An aspartate stood out at this site on SWR1-complex protein 7 from Kluyveromyces: a charged side chain on a helix, with greasy leucines close by and a threonine and an asparagine a turn further on. The binder was a nanobody of 126 residues.

Target sequence: MSTQNDSIALLLLQITLYHQQELAHADSSLSLDELLVEPIVDNTVVEKFTSHSMVQIYAPELAPLNIRSIKGLISDLFTNTNIQEPKNLITLANHYYSERLNYLQEEKIPELIQQMKDEYRKLAE

Starting nanobody: QVQLQESGGGLVQAGGSLRLSCAASGSTSSIKTMGWYRQAPGKEREFVAGISRSRNTNYADSVKGRFTISRDNAKNTVYLQMNSLKPEDTAVYYCAVVTNPLGAILILNPKNVDYWGQGTQVTVSS

Folding the sequences together gives this model.
């Protein structure tokens, strides 16, 4: 499997969330509670996401995306993420953060430990 | 794990139409994006079309305007309506599934496809 518990989805949600917080702080007519459910996705979100080193290194196919494509990805995150909590940028981000922690603890770290044990066994032979 | 079964392939004359189907079974809740790749003899497998659960679509330039992708989320089935078929469309067509939530774009790179179908032959005669 090429990518599981992909931290790139979490990155997009975090960049988007931070931007909504800045927008609501700068403009008192904007409700953060409403933005968390229907975020404003503008060129700031797009630039920060597509230029981010994690995107450039681990998912370069996302680097050339325009605002329409990024809006589509965010819509996909809202529509297709299965969680029991009410969906907003915070609950979605917490979901993917928890999935990443679970992947690291249950699959990746044990896999790396086993690879190290196997390499030590070869050297001892 | 997800199993994919394609159907709808066959022989058709140039200018004709075919409709491909791919039904998914198994761990279908993990499916985020479904789509189609194709592979002509002697060529590498290439992206054709993809559609997310929220119907965010992408098409290869070579098929835009002629092919339409759609999906039935309740049946976990993706469809490819292929119109104005050309001999160059002759290939084995493979259903593809991406489980990553960014699958609408990630499906464009075959490295990101988590599950492949067995393929269905489409032959377009002149």
């Amino acid at each position: 499997m090429s990518t599981q518990n992909d931290s790139i989805a979490l990155l997009l949600l975090q960049i988007t969330l931070y931007h909504q917080q800045e927008l609501a702080h700068a403009d008192s007519s904007l409700s953060l509670d409403e933005l968390l459910v229907e975020p404003i996705v503008d060129n700031t979100v797009v630039e920060k996401f597509t230029s981010h080193s994690m995107v450039q290194i681990y998912a370069p196919e996302l680097a050339p995306l325009n605002i329409r494509s990024i809006k589509g990805l965010i819509s996909d995150l809202f529509t297709n993420t299965n969680i029991q909590e009410p969906k907003n940028l915070i609950t979605l981000a917490n979901h993917y953060y928890s999935e990443r922690l679970n992947y690291l603890q249950e699959e990746k770290i044990p896999e790396l430990i086993q690879q190290m044990k196997d390499e030590y066994r070869k050297l001892a032979e | 794990q997800v199993q994919l079964q394609e159907s709808g392939g066959g022989l058709v004359q140039a200018g004709g139409s075919l409709r491909l189907s791919c039904a998914a079974s198994g761990s279908t809740s993990s499916i985020k994006t479904m789509g189609w790749y194709r592979q002509a003899p002697g060529k590498e497998r290439e992206f054709v079309a993809g559609i997310s659960r929220s119907r965010n679509t992408n098409y290869a330039d070579s098929v835009k305007g002629r092919f339409t992708i759609s999906r039935d989320n309740a049946k976990n089935t993706v469809y490819l309506q292929m119109n104005s078929l050309k001999p160059e469309d002759t290939a084995v067509y493979y259903c593809a599934v991406v489980t990553n939530p960014l699958g609408a774009i990630l499906i464009l790179n075959p490295k990101n496809v988590d599950y492949w179908g067995q393929g269905t032959q489409v032959t377009v005669s002149s």

Numbering runs sequentially along each chain, without an antibody scheme. All structures and outcomes were computed rather than measured, so every statement about binding is a prediction.

The starting nanobody hydrogen-bonded to that aspartate, D76, through S52 and S54 of CDR2, while CDR3 laid P101, L102, I105 and L106 against a largely hydrophobic patch. Each variant was built on the best design so far, the template, and compared with it.

The first variant combined S54→T in CDR2 with I105→M and N112→Q in CDR3. Besides bonding to D76, S54 had rested on the target's T79; I105 had touched E61, L62, L65 and L73, and N112 had hydrogen-bonded to E61. It scored far below the template and had no reliable placement. The substitutions looked conservative, but each altered the reach or branching of a contact residue, and the blame could not be divided.

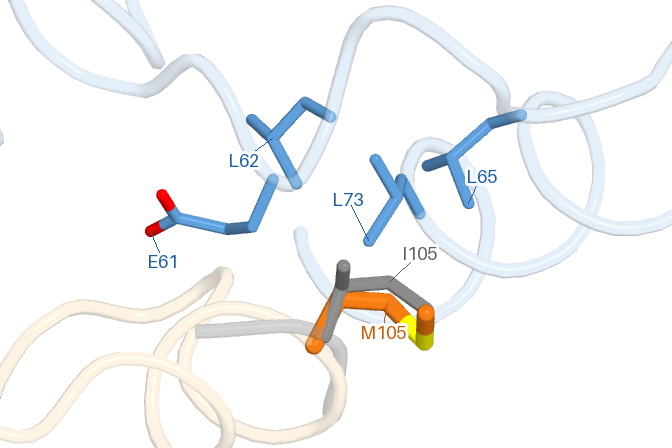
I105→M near the target's E61, L62, L65 and L73, with the old side chain gray, the new one orange and target residues blue. Only one of the repeated predictions is pictured each time, with dashes for its possible hydrogen bonds; a bond that most other predictions lack is treated as absent in the text.

N100→S and L108→N came next, both in CDR3. N100 had hydrogen-bonded to the target's D6, whereas L108 had made no lasting contact. The pair was predicted to destabilize the complex severely, leaving the docking uncertain. Serine may have been too short to reach D6, or the leucine may have helped to shape the loop.

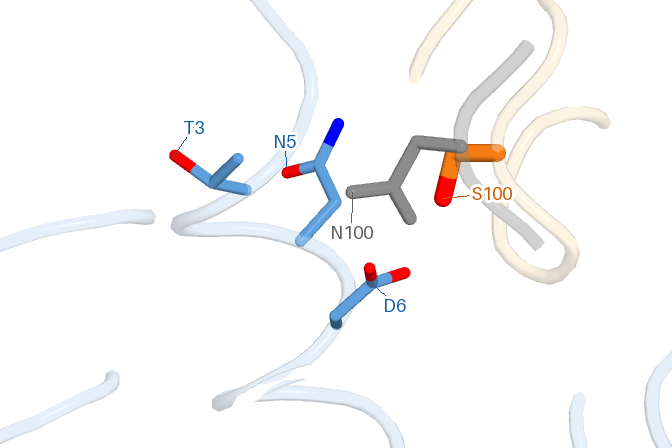
N100→S with the target's T3, N5 and D6.

I105→V removed a methyl group from the CDR3 side chain lying against the target's E61, L62, L65 and L73. This variant scored above the template and replaced it. Valine kept the same partners, so the contacts alone did not explain the gain. Perhaps the smaller branched side chain let the loop sit more comfortably.

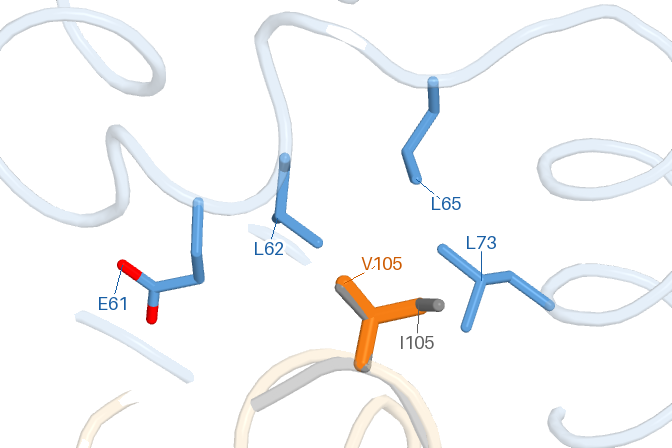
I105→V beside the target's E61, L62, L65 and L73.

L102→F and A104→T were then made together in CDR3. L102 had nestled among the target's I8, A9, L73 and L77, while A104 had only grazed L73 and D76. The combination was predicted to stabilize the complex and became the template. F102 kept the leucine's partners and also reached L12 and L62, and T104 hydrogen-bonded to D76 through both backbone and hydroxyl. Fuller hydrophobic packing and a polar partner for the carboxylate both made chemical sense, though neither was tested alone.

The nanobody also shifted on the target. S52, S54 and N56 of CDR2 gave up their bonds to D76 and now lay against T79, while T33 of CDR1 gained a hydrogen bond to N80. In this arrangement D76 was held by CDR3, including the backbone of G103 and V105.

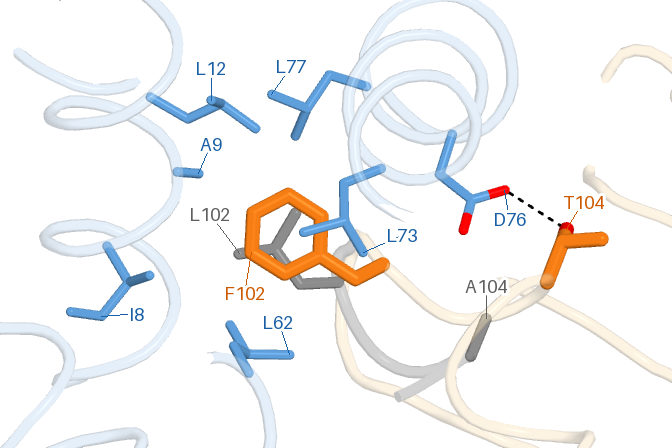
L102→F and A104→T among the target's I8, A9, L12, L62, L73, D76 and L77.

In CDR1, K32→Y replaced a lysine that had leaned on the target's N80. The score fell far below the template's, and no dependable pose emerged. A rigid ring probably could not adapt to that spot as a slender, flexible lysine could.

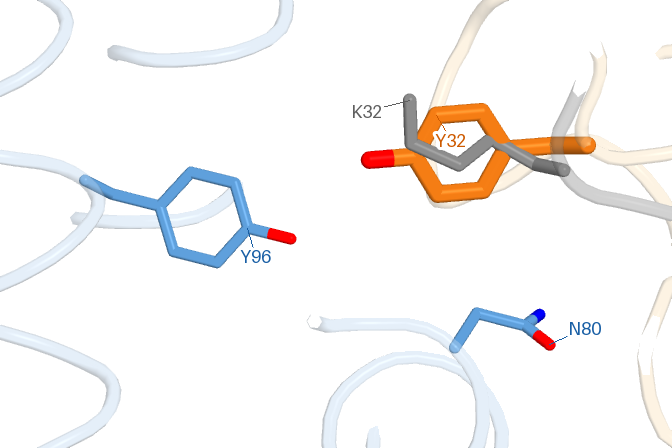
K32→Y near the target's N80 and Y96.

Another variant joined N56→D in CDR2 to F102→L and V105→W in CDR3. N56 had rested on the target's T79, F102 had filled the hydrophobic patch, and V105 now lay against G72 and L73. Together they were predicted to be strongly destabilizing, and the binder found no settled position. Leucine at 102 had docked in earlier designs, which cast more suspicion on the bulky tryptophan or on a new negative charge not far from D76.

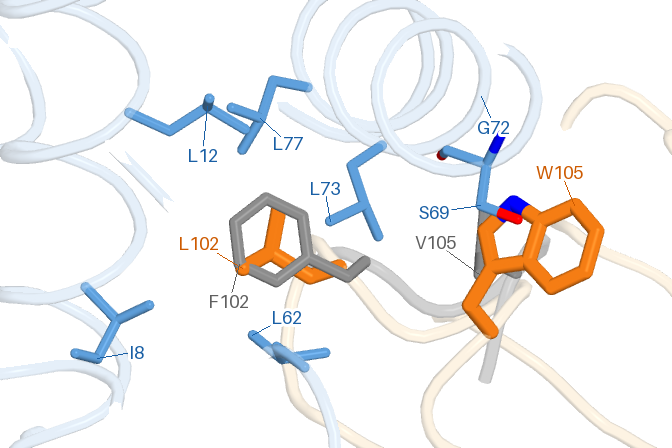
F102→L and V105→W with the target's I8, L12, L62, S69, G72, L73 and L77.

S52→Y, R53→F and N56→G reworked CDR2. All three original residues had contacted the target's T79, S52 and R53 through hydrogen bonds, and R53 had also engaged N80. The variant scored far below the template, with no trustworthy model of the complex. Aromatic rings may have crowded this close, polar contact, and glycine may have loosened the loop.

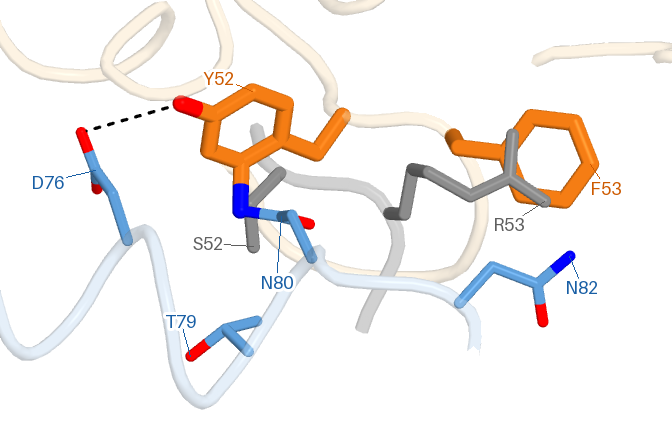
S52→Y and R53→F near the target's D76, T79, N80 and N82.

T104→L exchanged the CDR3 threonine that had hydrogen-bonded to the target's D76 for a purely hydrophobic residue. The predicted destabilization was large. L104 made no persistent contact, and the binder moved: V105 returned to E61 and L62 and N100 bonded to the backbone of N5, but K32 and T33 lost N80, and S52 lost its bond to T79. Leucine offered the carboxylate no hydroxyl and took up more room, suggesting that the threonine had helped to anchor the whole shifted pose.

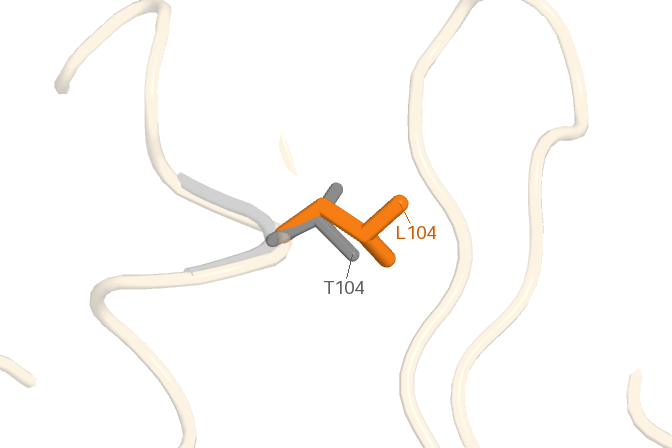
T104→L, with the old binder laid onto the new pose and no target residue near enough to draw.

P101→R was paired with V105→I in CDR3. The proline had sat against the target's L77 and Y96 with its backbone bonded to N80, and the valine against G72 and L73. This variant scored far below the template and could not be placed with confidence. Isoleucine had been tolerated in the starting pose, so the likelier culprit was a long, charged arginine in place of a compact ring, though the two were not separated.

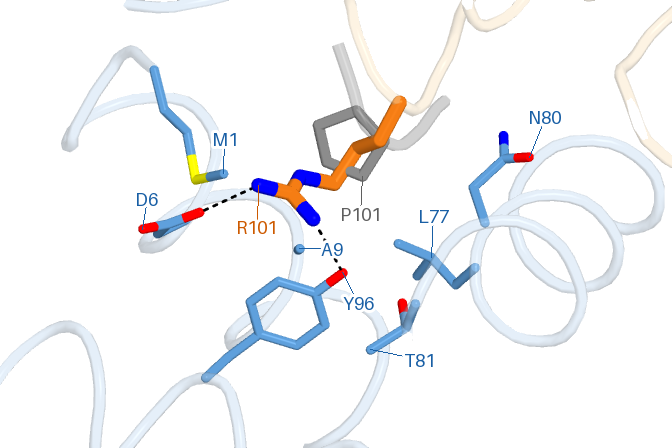
P101→R among the target's D6, A9, L77, N80 and Y96.

Phenylalanine was introduced into both CDR2 and CDR3 by R53→F and V105→F. R53 had lain along the target's N80 and made backbone bonds to T79 and N80; V105 had covered G72 and L73 and made a backbone bond to D76. The complex was predicted to be much less stable, and its geometry was unresolved. Such backbone bonds require a close approach, which either ring could have obstructed.

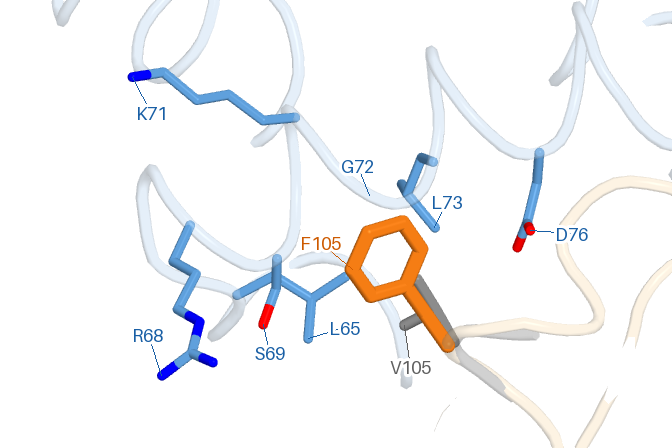
V105→F, laid onto the earlier design's pose, near the target's L65, S69, G72, L73 and D76.

S52→Q lengthened the CDR2 side chain that had touched and hydrogen-bonded to the target's T79. On its own, it scored far below the template and yielded no credible pose. Glutamine can also form hydrogen bonds, so the trouble was probably size, as it may have been with tyrosine here.

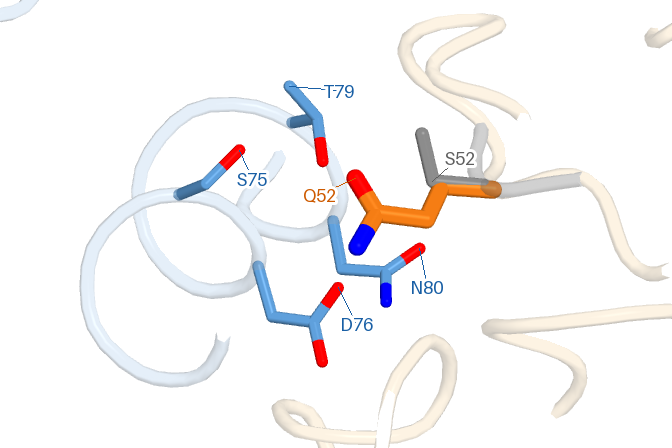
S52→Q, laid onto the earlier design's pose, with the target's S75, D76, T79 and N80.

T33→S, N56→D and G103→H spanned all three loops. T33 had hydrogen-bonded to the target's N80, N56 had touched T79, and the backbone of G103 had bonded to D76. The set was predicted to destabilize the complex greatly, and no clear docking remained. Histidine may not have fitted where glycine brought the main chain up to the aspartate, but the other substitutions could also have contributed.

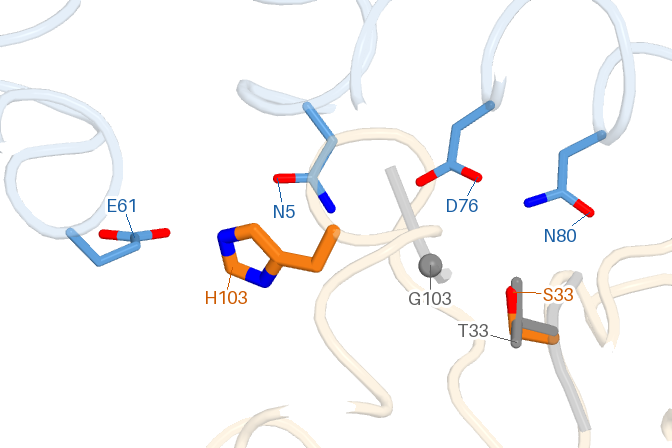
G103→H and T33→S, laid onto the earlier design's pose, near the target's N5, E61, D76 and N80.

With T33→V in CDR1 and S52→M in CDR2, hydrophobic side chains replaced the hydroxyls that had bonded to the target's N80 and T79, respectively. The result scored far below the template, without a convincing placement. Neither new side chain could reproduce those bonds, and methionine was again much larger than serine.

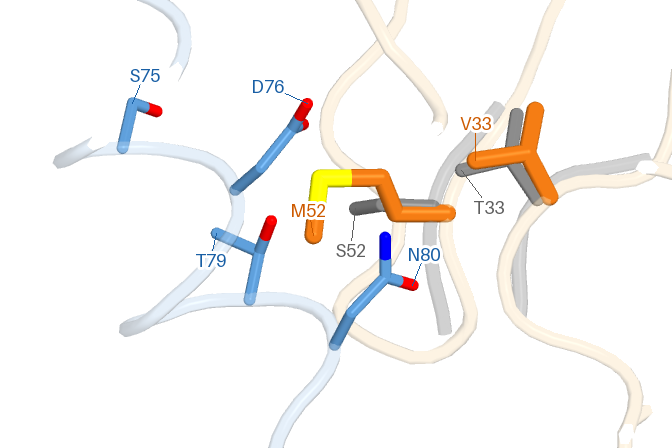
S52→M and T33→V, laid onto the earlier design's pose, beside the target's S75, D76, T79 and N80.

T33→L and T104→S altered the CDR1 threonine bonded to the target's N80 and the CDR3 threonine bonded to D76. Predicted stability dropped sharply, and the binder's position became uncertain. Leucine removed a hydroxyl and added bulk, whereas serine kept its hydroxyl but lacked the methyl that may have oriented it. Whether serine alone would serve at 104 stayed open.

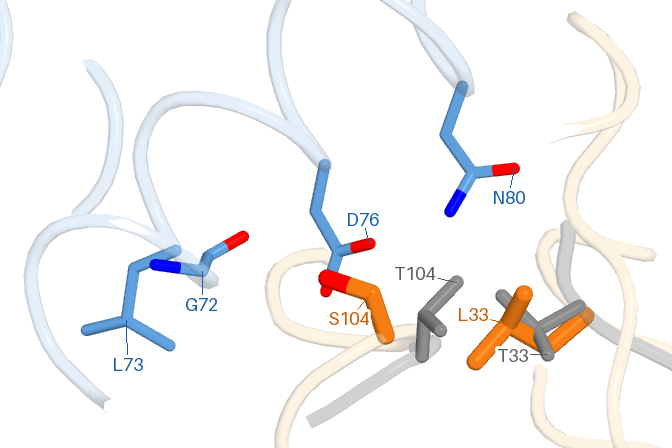
T104→S and T33→L, laid onto the earlier design's pose, with the target's G72, L73, D76 and N80.

F102→I put a branched aliphatic residue in place of the CDR3 ring that had contacted the target's I8, A9, L12, L62, L73 and L77. It scored far below the template and gave no reliable pose. Hydrophobicity alone was apparently not enough. Isoleucine branches close to the backbone and may have fitted the patch less well than phenylalanine or the original leucine, which both branch further out.

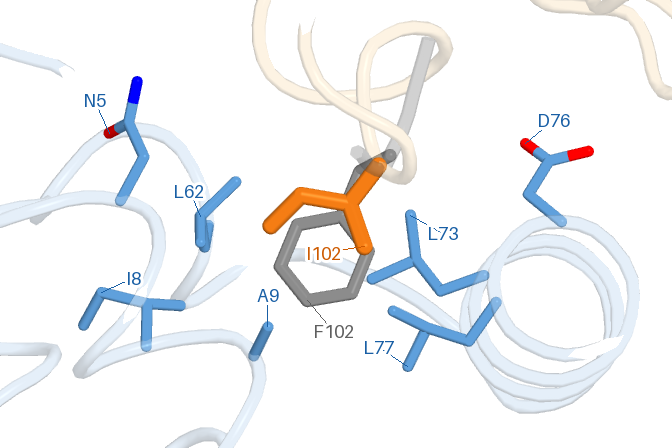
F102→I among the target's I8, A9, L62, L73 and L77.

P101→E, T104→V and L106→V all fell within CDR3. P101 had lain on the target's L77 and Y96, T104 had bonded to D76, and L106 had only brushed E61 and L62. The variant was predicted to be heavily destabilized, with no well-defined complex. Charge on a hydrophobic contact and loss of the hydroxyl facing D76 were both plausible causes.

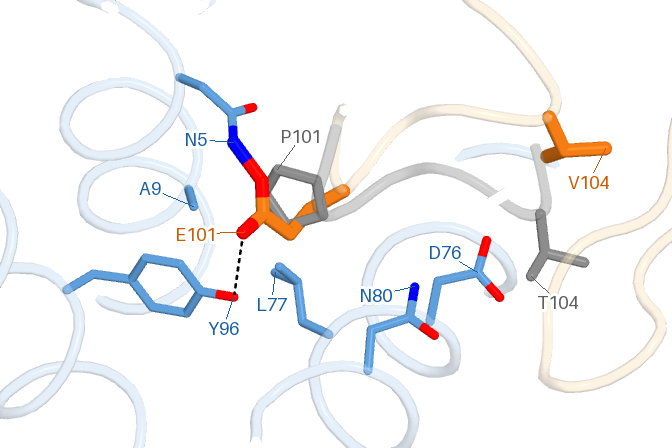
P101→E and T104→V near the target's A9, D76, L77, N80 and Y96.

S54→N changed a CDR2 serine that had rested on the target's T79 and bonded to its backbone through both main chain and hydroxyl. This scored below the template, though not drastically. Asparagine preserved the packing and the main-chain bond but lost the side-chain bond, probably because its longer amide could not take up the hydroxyl's position.

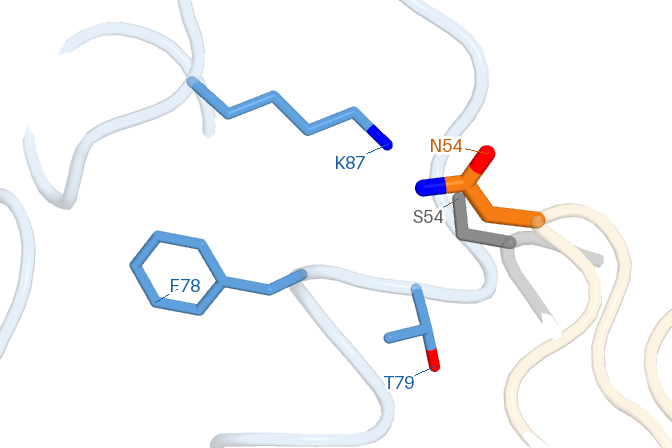
S54→N beside the target's F78, T79 and K87.

S30→V in CDR1, R55→G in CDR2 and K111→A in CDR3 replaced residues that had made no sustained contact with the target. The variant scored above the template and took its place. The new residues made no such contact either, so the interface offered no explanation. Altered loop preferences or the removal of positive charge might have mattered, but no substitution could be singled out.

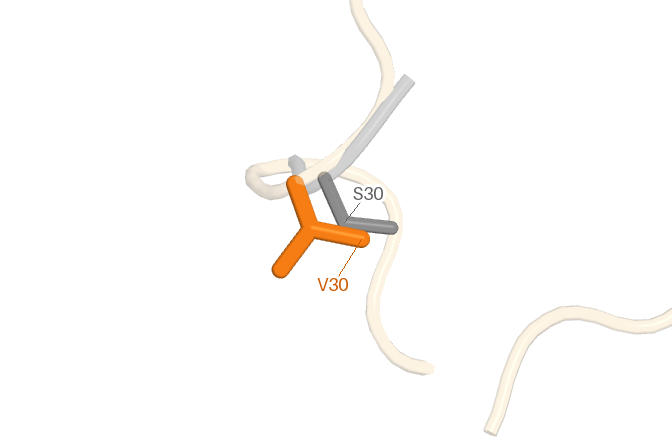
S30→V, with no target residue near enough to draw.

That variant was the best overall and scored far above the starting nanobody, with a confidently modelled interface. It carried S30→V, R55→G, L102→F, A104→T, I105→V and K111→A.

Final nanobody: QVQLQESGGGLVQAGGSLRLSCAASGSTSVIKTMGWYRQAPGKEREFVAGISRSGNTNYADSVKGRFTISRDNAKNTVYLQMNSLKPEDTAVYYCAVVTNPFGTVLILNPANVDYWGQGTQVTVSS

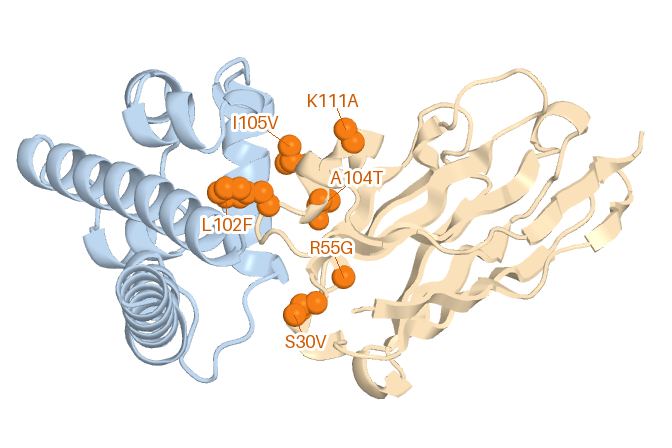
The whole final complex, with the target pale blue, the binder pale orange and side chains that differ from the start as orange spheres.

The predictions favored a binder that filled the target's hydrophobic patch while satisfying the polar residues beside it. In CDR3, that meant phenylalanine at 102 against I8, A9, L12, L62, L73 and L77, with a compact proline at 101 on L77 and Y96 and a small valine at 105 on G72 and L73. The target's D76 was best met by the threonine hydroxyl at 104 and the backbone from G103 to V105. Around T79 and N80, the models favored short hydroxyl side chains at the binder's 33, 52 and 54, supported by K32 and R53. The binder's N56 and N100 completed the rim, bonding to the target's S75 and N5.

The clearest things to avoid, each predicted to be harmful on its own, were longer side chains at 52 or 54, tyrosine at 32, isoleucine at 102 and leucine at 104. Charge at 101, bulk at 103, aromatics at 53 or 105 and hydrophobic residues at 33 also scored poorly, but only alongside other substitutions, so those cautions were less certain.